Engineer: The target is the YceI-like domain-containing protein from Marinilabilia. Target sequence: MTRFALQTLLIIALTIISTTATKAQTLNLTGNKNSVVVTGTSSLHDWEMVLSDFRATAEVTQNDDGSFTLTKAGLTGDANKLSSDNSMMDKKAHEALEAKKAPALTFRQSAPLNIQAGNDKKVQIKGNLTIAGETRPVSLPINLSYQESGNITVKGTATIQMSDYEMDPPTAMFGTIKTGDEVKVNINLELK
The starting binder, a minibinder, has this sequence: MSERDELAANLAQFMETLARQGRMPPGAREAYDKLDRAFREGKLTIEQFAEAWREFAELVESR

A model of the two together, with the target as the first chain:
């Protein structure tokens, strides 16, 4: 092997090593249309509460076949920032959520998720969900759109039983009004 | 009219007002009937009834 052939091979090897290095990109919430809306039932009426000031992040690695691997997806909110159009409902919800001593509402992805580019990919995201200081493993159905621009759109509805998190559904009027145990968490997120 | 009868009549008037204003939640009549029955049957003190009414009034009030 001549000296020039060895130098050429070494340069190509270094270039190949550089071009095969894959780095995760960190994505954060973007735009002004992100929402987390909690809905449920009661003996009085159906209800809705909106979470404000939440954060969401994810790491995305582009794979050689054009697919992407989603890791470290997470959402963090504060139970004190869950609100409705009714201050008594807010007070009862914050008490049930243990918002004074355990305000963190968190989801943390626990297993990598391979996603194809394109719209409305129906996938399951596995993670640990923390509510009222209680953490549970969950597998949540989401509709995921991964754009060529690198933007990710996440839409989903998580169905949660309050009793699974050691919560007692709120009551009022000495138990004549009772909150249903099942709640739905509706998310619409865009990350870039 | 007794104090208990006056409180019960005041809640009934409040319910009529909510209905006239279109502010009656779907389950409000059933909740009212249960509360009113328990009160008339002597299962609630005046203080307990007043507290239940206060909670109901706040739950139907918009922020």
């Amino acid at each position: 092997m001549t000296r020039f052939a060895l130098q050429t091979l070494l340069i190509i090897a270094l270039t190949i090593i550089s071009t095969t290095a894959t780095k995760a990109q960190t994505l954060n919430l973007t735009g002004n249309k992100n929402s987390v809306v909690v809905t449920g039932t009661s003996s009085l009426h159906d209800w809705e509460m909106v979470l404000s000031d939440f954060r969401a992040t994810a790491e995305v690695t582009q794979n050689d076949d054009g697919s992407f691997t989603l890791t470290k997806a997470g959402l963090t909110g504060d139970a004190n920032k869950l609100s409705s159009d009714n201050s008594m409902m807010d007070k009862k919800a914050h008490e049930a959520l243990e918002a004074k001593k355990a305000p963190a509402l968190t989801f943390r992805q626990s297993a990598p998720l391979n996603i194809q580019a394109g719209n409305d990919k129906k996938v399951q995201i596995k993670g640990n969900l923390t509510i009222a200081g209680e953490t549970r493993p969950v597998s949540l159905p989401i509709n995921l759109s991964y754009q060529e621009s690198g933007n990710i759109t996440v839409k989903g509805t998580a169905t949660i039983q309050m009793s699974d998190y050691e919560m007692d559904p709120p009551t009022a009027m000495f138990g004549t009004i009772k909150t249903g145990d099942e709640v739905k968490v509706n998310i619409n997120l865009e990350l870039k | 009219m007794s104090e208990r009868d006056e409180l019960a009549a005041n809640l009934a008037q409040f319910m009529e007002t909510l209905a006239r204003q279109g502010r009656m939640p779907p389950g409000a009549r059933e909740a009212y009937d249960k509360l009113d029955r328990a009160f008339r049957e002597g299962k609630l003190t005046i203080e307990q009834f007043a507290e239940a009414w206060r909670e109901f009034a706040e739950l139907v009030e918009s922020r």
Structures and binding outcomes here are computational estimates drawn from predicted interfaces; none has been measured.

Engineer: The first round tries G27A, at the start of the binder's helix 2. What does G27 do, and would the mutation make binding to the target stronger?

Analyst: G27 pairs with target L44, backbone to backbone, through a hydrogen bond. No, binding is predicted to weaken instead, and by a large margin. The model no longer places the binder confidently, so there are no new contacts to read. Alanine adds only a methyl group, so my inference is that there is little spare room here.

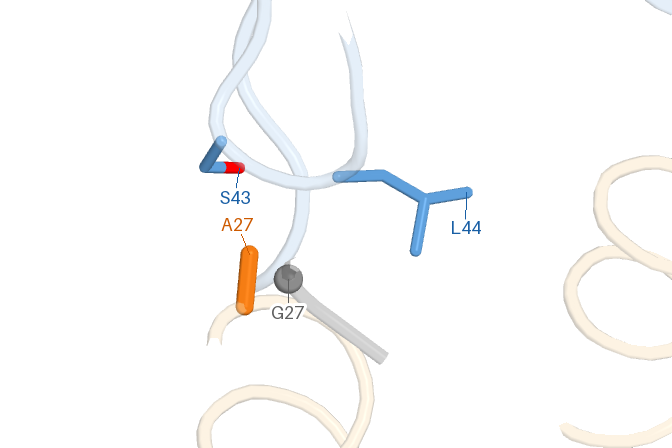
G27A beside target residues S43 and L44, with the old side chain in gray, the new one in orange and the target in blue. The close-ups each come from a single predicted structure, whose polar contacts are dashed; the discussion ignores those that don't recur across predictions.

Engineer: The starting design is still the current lead, then. Next is F56M, in helix 3. What outcome for binding would you anticipate?

Analyst: F56 packs against target M173. I'd anticipate essentially no change in predicted binding, so the lead stays put. M56 packs against the same methionine. Both side chains are large and hydrophobic, which probably explains why the swap is tolerated.

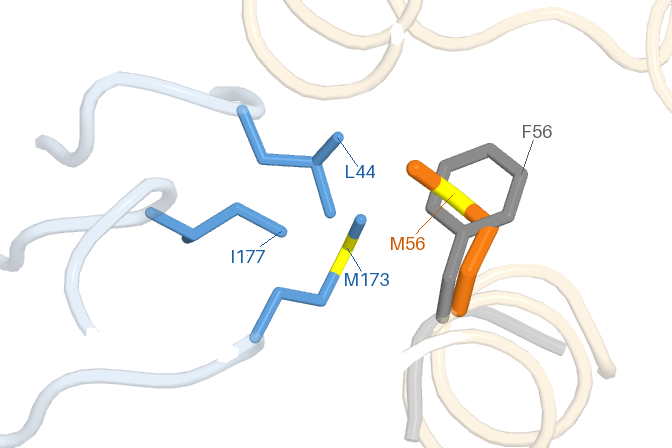
F56M beside target residues L44, M173 and I177.

Engineer: Now three mutations together: A31V in helix 2, with E55Q and L59A in helix 3. Does the binder hold the target more or less avidly?

Analyst: A31 makes only slight contact with target M173, T176 and I177. E55 forms a salt bridge with target K92, and its side chain hydrogen-bonds to the backbone of M173. L59 packs on target L44 and M88, while its backbone hydrogen-bonds to N86. Much less avidly, by prediction, and the confident pose disappears. Q55 lacks the charge to pair with K92 and A59 is much smaller than leucine, so either could contribute, but this round can't separate the three.

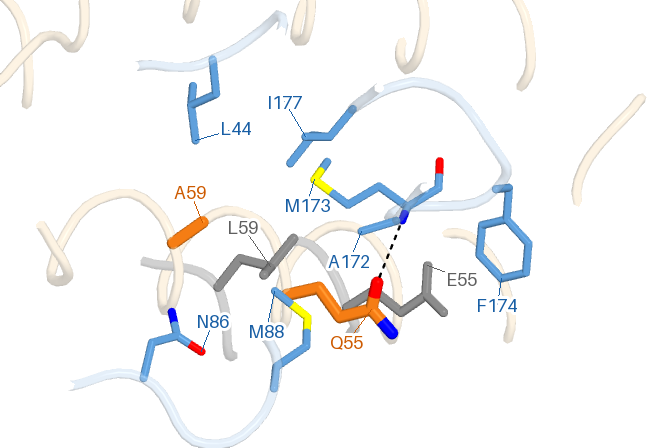
L59A and E55Q beside target residues L44, N86, M88, A172, M173, F174 and I177.

Engineer: Back to the starting design, with P25I in the loop before helix 2, E61G in helix 3 and R63N at the tail. True or false: this combination costs the binder some of its binding?

Analyst: P25 packs on target L44. E61 offers a backbone hydrogen bond to N86. R63 is busier: it forms a salt bridge with target D90, its side chain hydrogen-bonds to the backbone of S84, and its own backbone bonds to that of D85. True, some binding is predicted to be lost. I25 still packs on L44 and adds H45, but G61 has no steady contact and N63 only grazes D85 and N86. Asparagine is shorter and uncharged, so it can't replace the salt bridge, though the blame remains shared.

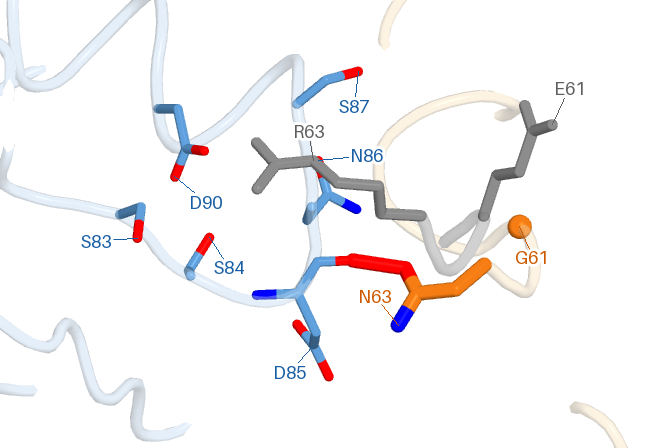
R63N and E61G beside target residues S83, S84, D85, N86, S87 and D90.

Engineer: The lead is unchanged, so A31L goes onto it alone. Is that variant a gain or a loss for binding, in your view?

Analyst: A31 is the small helix 2 residue that lightly touches M173, T176 and I177 on the target. Seemingly a loss, and a large one in the predictions. No confident pose remains. Leucine is hydrophobic like its neighbors, so bulk looks a likelier problem than polarity.

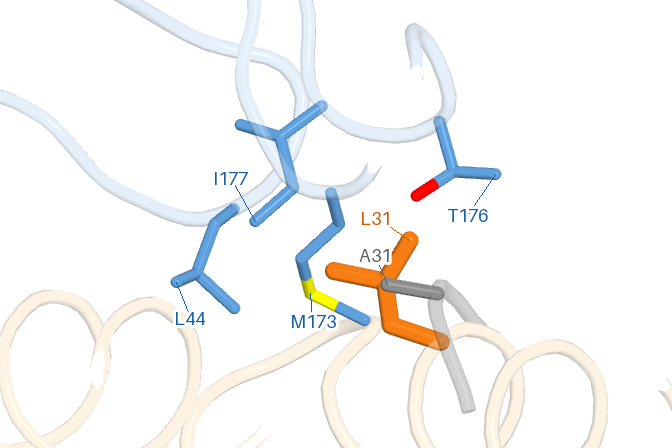
A31L beside target residues L44, M173, T176 and I177.

Engineer: Next, Q48L in helix 3, again on the starting design. Would binding get stronger?

Analyst: Q48 packs against the aromatic ring of target F174. No, the prediction is that it would weaken. L48 still packs on F174, so the listed contacts don't explain the loss. Greasier is not automatically better, even beside a phenylalanine.

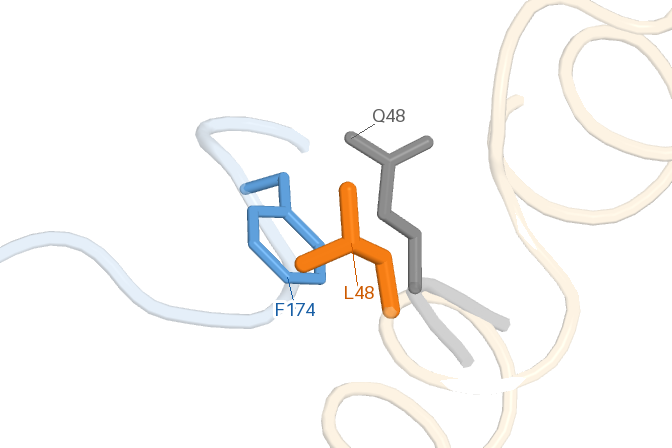
Q48L beside target residue F174.

Engineer: What about A31I, with a branched side chain at the position where leucine was tried? What outcome would you anticipate?

Analyst: The residue being replaced is the same alanine, with its light contacts to M173, T176 and I177. A steep decline in predicted binding, again without a confident pose. Since both larger hydrophobics fail here on their own, limited space remains the simplest inference.

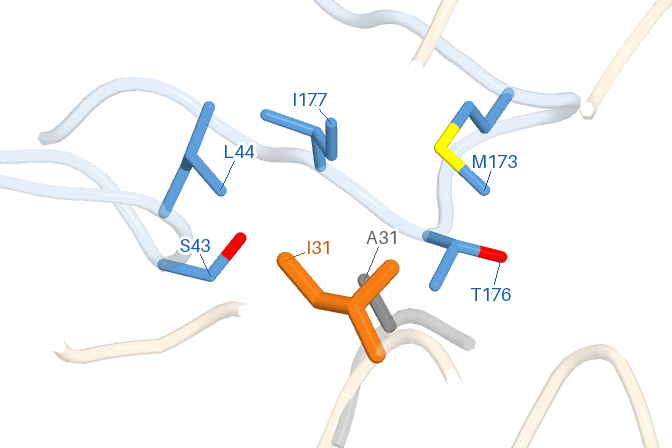
A31I beside target residues S43, L44, M173, T176 and I177.

Engineer: Then E55K, still on the starting design. More avid or less?

Analyst: E55 supplies the salt bridge to target K92 and the side-chain hydrogen bond to the backbone of M173. Far less avid, the model suggests, and the pose is no longer confident. Lysine would set a positive charge near the target's own lysine, so repulsion in place of attraction is the likely reason.

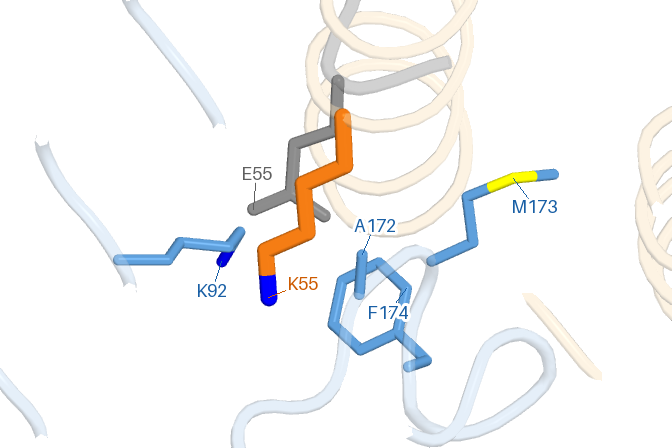
E55K, laid onto the earlier design's pose, beside target residues K92, A172, M173 and F174.

Engineer: The lead still hasn't moved. True or false: A28H, in helix 2, would cost the binder some binding?

Analyst: A28 only grazes target L44. True, a loss is predicted. H28 does pack on L44, but P25 gives up its packing there and G27 loses its backbone hydrogen bond to the same residue. The bulkier histidine probably gains its contact at its neighbors' expense.

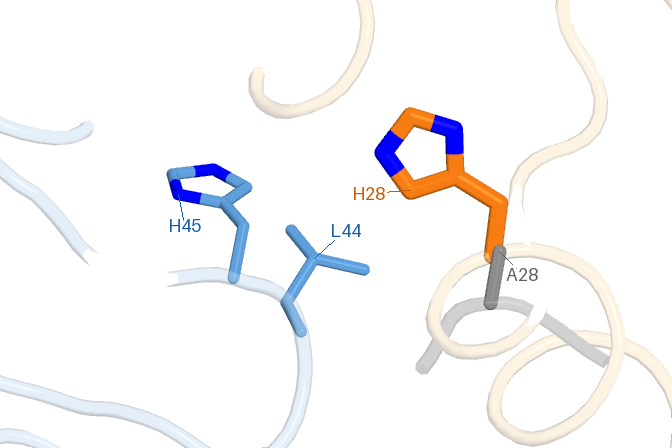
A28H beside target residues L44 and H45.

Engineer: L59V comes next, in helix 3, by itself. Gain or loss?

Analyst: L59 packs on target L44 and M88, and its backbone hydrogen-bonds to N86. Seemingly a large loss, with no confident pose predicted. Valine is still hydrophobic but smaller, so it probably fills the space between those residues less well.

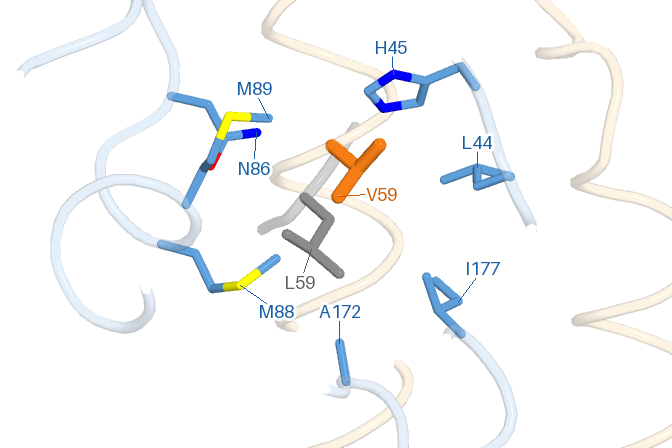
L59V beside target residues L44, H45, N86, M88, M89, A172 and I177.

Engineer: Another triple on the starting design: L7P in helix 1, F56L in helix 3 and S62G near the tail. Would binding get stronger?

Analyst: L7 has no steady contact with the target, F56 packs on M173, and S62 barely meets D85. Yes, it is predicted to get stronger, so all three mutations carry forward into a new lead. P7 still touches nothing, L56 keeps the packing on M173, and G62 lightly meets D85 and N86. Elsewhere, E55 now packs on A172 while E61 loses its backbone bond to N86. These modest changes don't clearly explain the gain, and no single mutation can claim it.

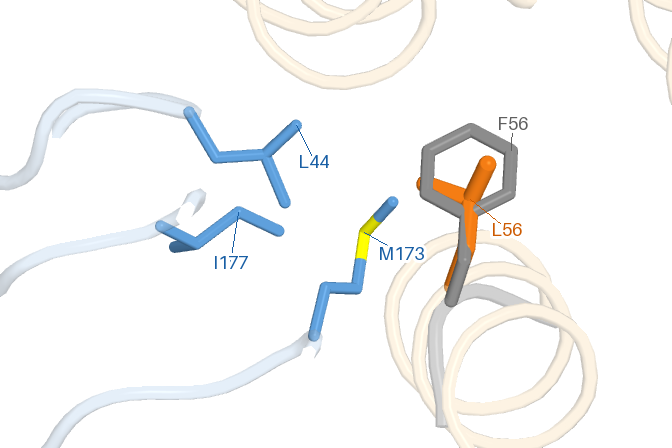
F56L beside target residues L44, M173 and I177.

Engineer: On that new lead, P26Y sits in the loop before helix 2, with E51D and A52L in helix 3. What would you anticipate?

Analyst: P26 lightly touches target L44 and H45, E51 packs on F174, and A52 packs on M173 and F174. A sharp decline in predicted binding. Y26 actually gains plenty: packing on L44 and H45, and hydrogen bonds to D46 and the backbone of S42. L52 keeps its partners, but the shorter D51 has no steady contact. A31 also loses M173, Q48 loses F174, and L59 loses L44. The added bulk may disturb the established packing, though the round can't say which mutation is responsible.

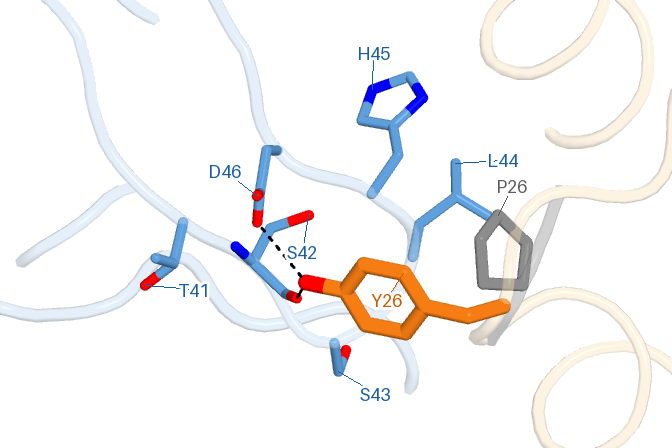
P26Y beside target residues T41, S42, S43, L44, H45 and D46.

Engineer: The lead stays with L7P, F56L and S62G. Adding N10G in helix 1, does the binder hold on more or less avidly?

Analyst: N10 has no steady contact with the target. More avidly, according to the prediction, so N10G joins the lead. G10 touches nothing either, and A31 even loses its packing on M173. The contacts offer no explanation, and glycine usually makes a helix more flexible, so this gain is best not turned into a rule.

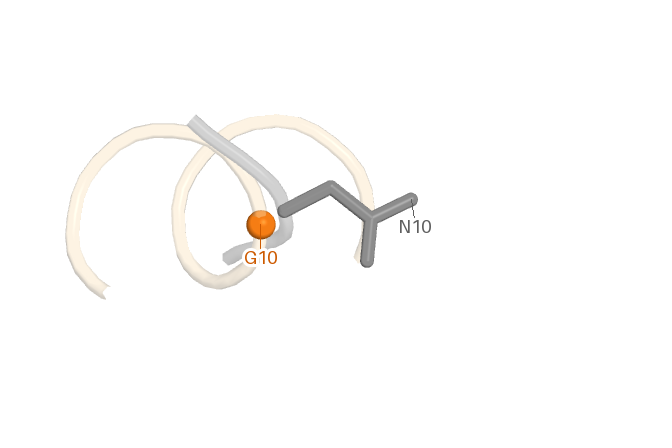
N10G in the binder, where no target residue is close enough to be drawn.

Engineer: On the updated lead: G27E, L59D and R63G. True or false, does this cost binding?

Analyst: G27 holds the backbone hydrogen bond with target L44. L59 packs on L44 and M88 and bonds through its backbone to N86. R63 now only brushes D85, N86 and S87. True, with a large predicted loss and no confident pose. Aspartate puts a charge where leucine met hydrophobic side chains, a plausible contributor, but the three effects can't be separated.

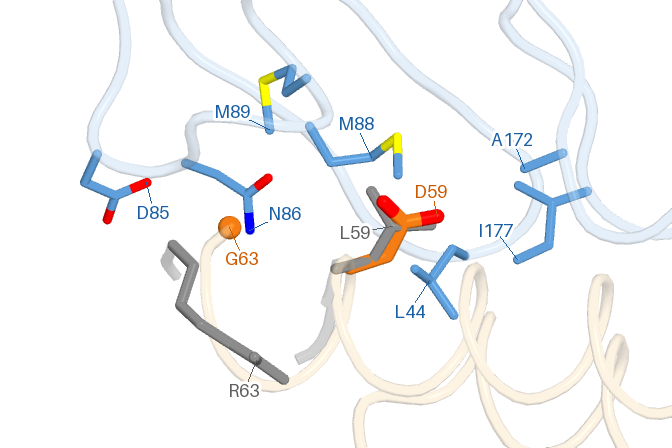
L59D and R63G, laid onto the earlier design's pose, beside target residues L44, D85, N86, M88, M89, A172 and I177.

Engineer: E55R is next, alone. A gain or a loss, in your view?

Analyst: E55 still pairs with target K92 and hydrogen-bonds to the backbone of M173. Seemingly a heavy loss, with the confident pose gone from the model. Arginine, like lysine before it, brings a positive charge toward K92, so charge repulsion fits both results.

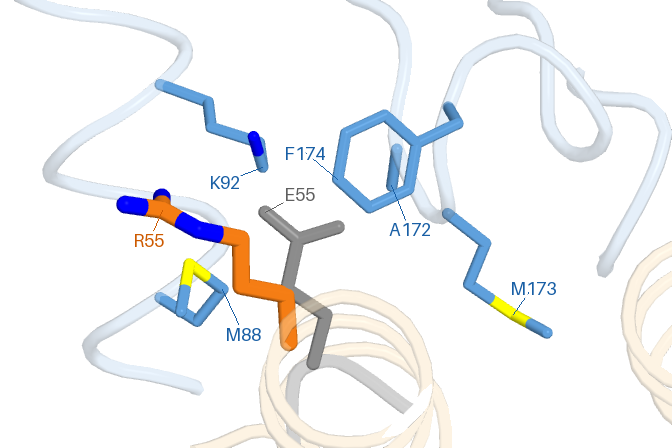
E55R, laid onto the earlier design's pose, beside target residues M88, K92, A172, M173 and F174.

Engineer: With the lead unchanged, take P25Y, A31H and Q48S together. Would binding get stronger?

Analyst: P25 packs on target L44, A31 on T176 and I177, and Q48 on F174. No, it is predicted to weaken severely, and no confident pose survives. Histidine is much larger than the alanine it replaces, in keeping with the trouble leucine and isoleucine met there, but the other two mutations may matter as well.

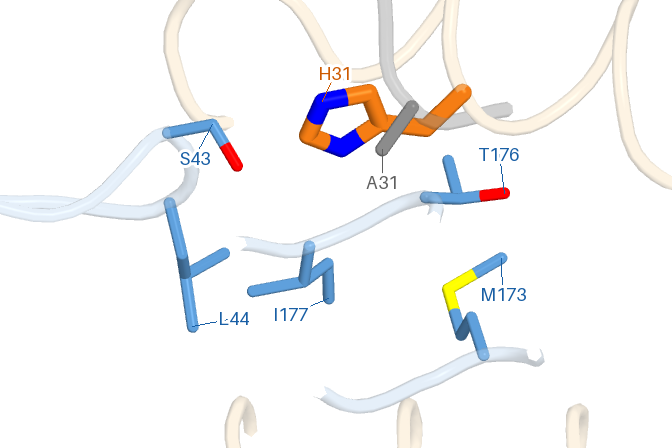
A31H beside target residues S43, L44, M173, T176 and I177.

Engineer: Q48L returns, this time on the improved lead. What outcome now?

Analyst: Q48 packs on target F174, as before. A decline, and a larger one than the same mutation was predicted to cause on the starting design. L48 keeps the packing on F174, and R63 even regains a salt bridge with D90, a side-chain hydrogen bond to the backbone of S84 and packing on N86. The contacts again fail to explain the loss.

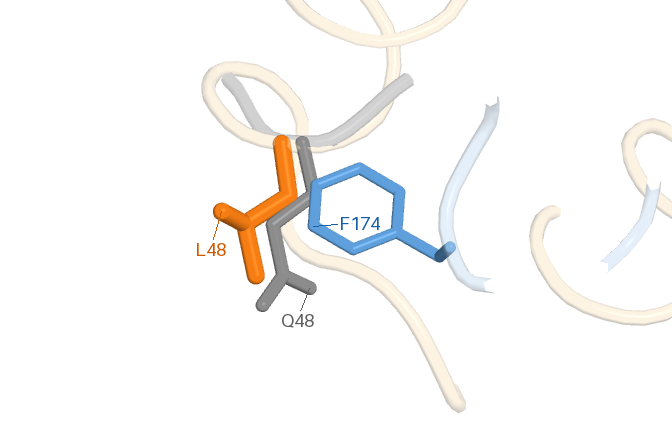
Q48L, on the improved lead, beside target residue F174.

Engineer: And L11F in helix 1, on the same lead: more avid or less?

Analyst: L11 has no steady contact with the target. More avid, by prediction, and the mutation is carried forward. F11 packs on target M173, and A31 regains its own packing there. The larger aromatic side chain probably adds hydrophobic contact that leucine didn't provide.

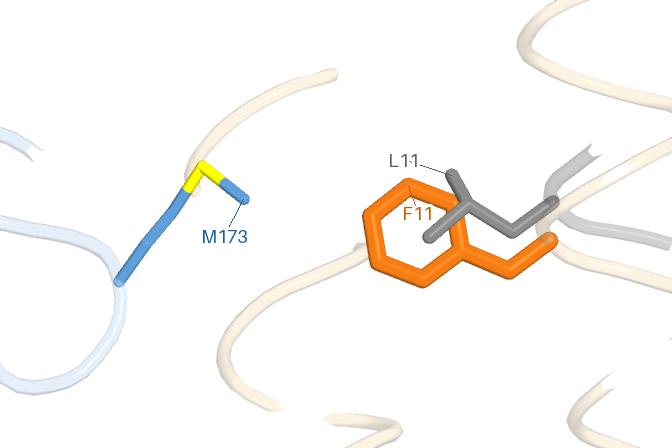
L11F beside target residue M173.

Engineer: So which design finishes as the overall best?

Analyst: That one, carrying L7P, N10G, L11F, F56L and S62G. Its predicted binding is far better than the starting design's, with a confident modelled interface. Its sequence is: MSERDEPAAGFAQFMETLARQGRMPPGAREAYDKLDRAFREGKLTIEQFAEAWRELAELVEGR

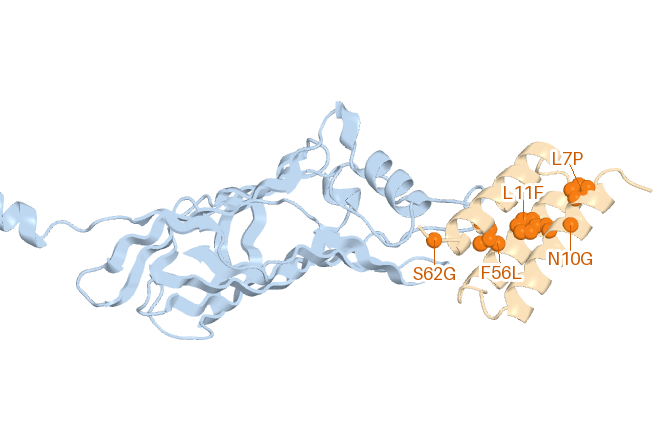
The whole final complex, with the target in pale blue, the binder in pale orange and the side chains that differ from the start as orange spheres.

Engineer: What, then, does this target want from a binder?

Analyst: The predictions favor a hydrophobic surface with one well-placed negative charge. Around target M173, position 56 accepts phenylalanine or methionine about equally, and leucine works within a winning combination. Phenylalanine at 11 adds to that patch. Leucine at 59 should stay: valine alone fares far worse, and the combinations with alanine or aspartate fail too.

Position 55 calls for glutamate, facing target K92. Lysine and arginine each do great predicted harm there, and glutamine fails in company with other mutations.

Small residues matter where the chains run close. Keep glycine at 27, beside target L44, and alanine at 31, near M173, T176 and I177; leucine or isoleucine at 31 is heavily penalized. Histidine at 28 also hurts, despite touching L44 itself.

Keep glutamine at 48 against F174, since leucine loses on both leads even with its packing intact. The evidence is weaker for proline at 25, glutamate at 51 and arginine at 63, because their replacements were only tried in groups. The gains that came with L7P, S62G and N10G also lack a clear contact-based reason. Above all, avoid judging a mutation by its own new contacts: Y26 and H28 both gain them, yet the designs carrying them are predicted to bind less well.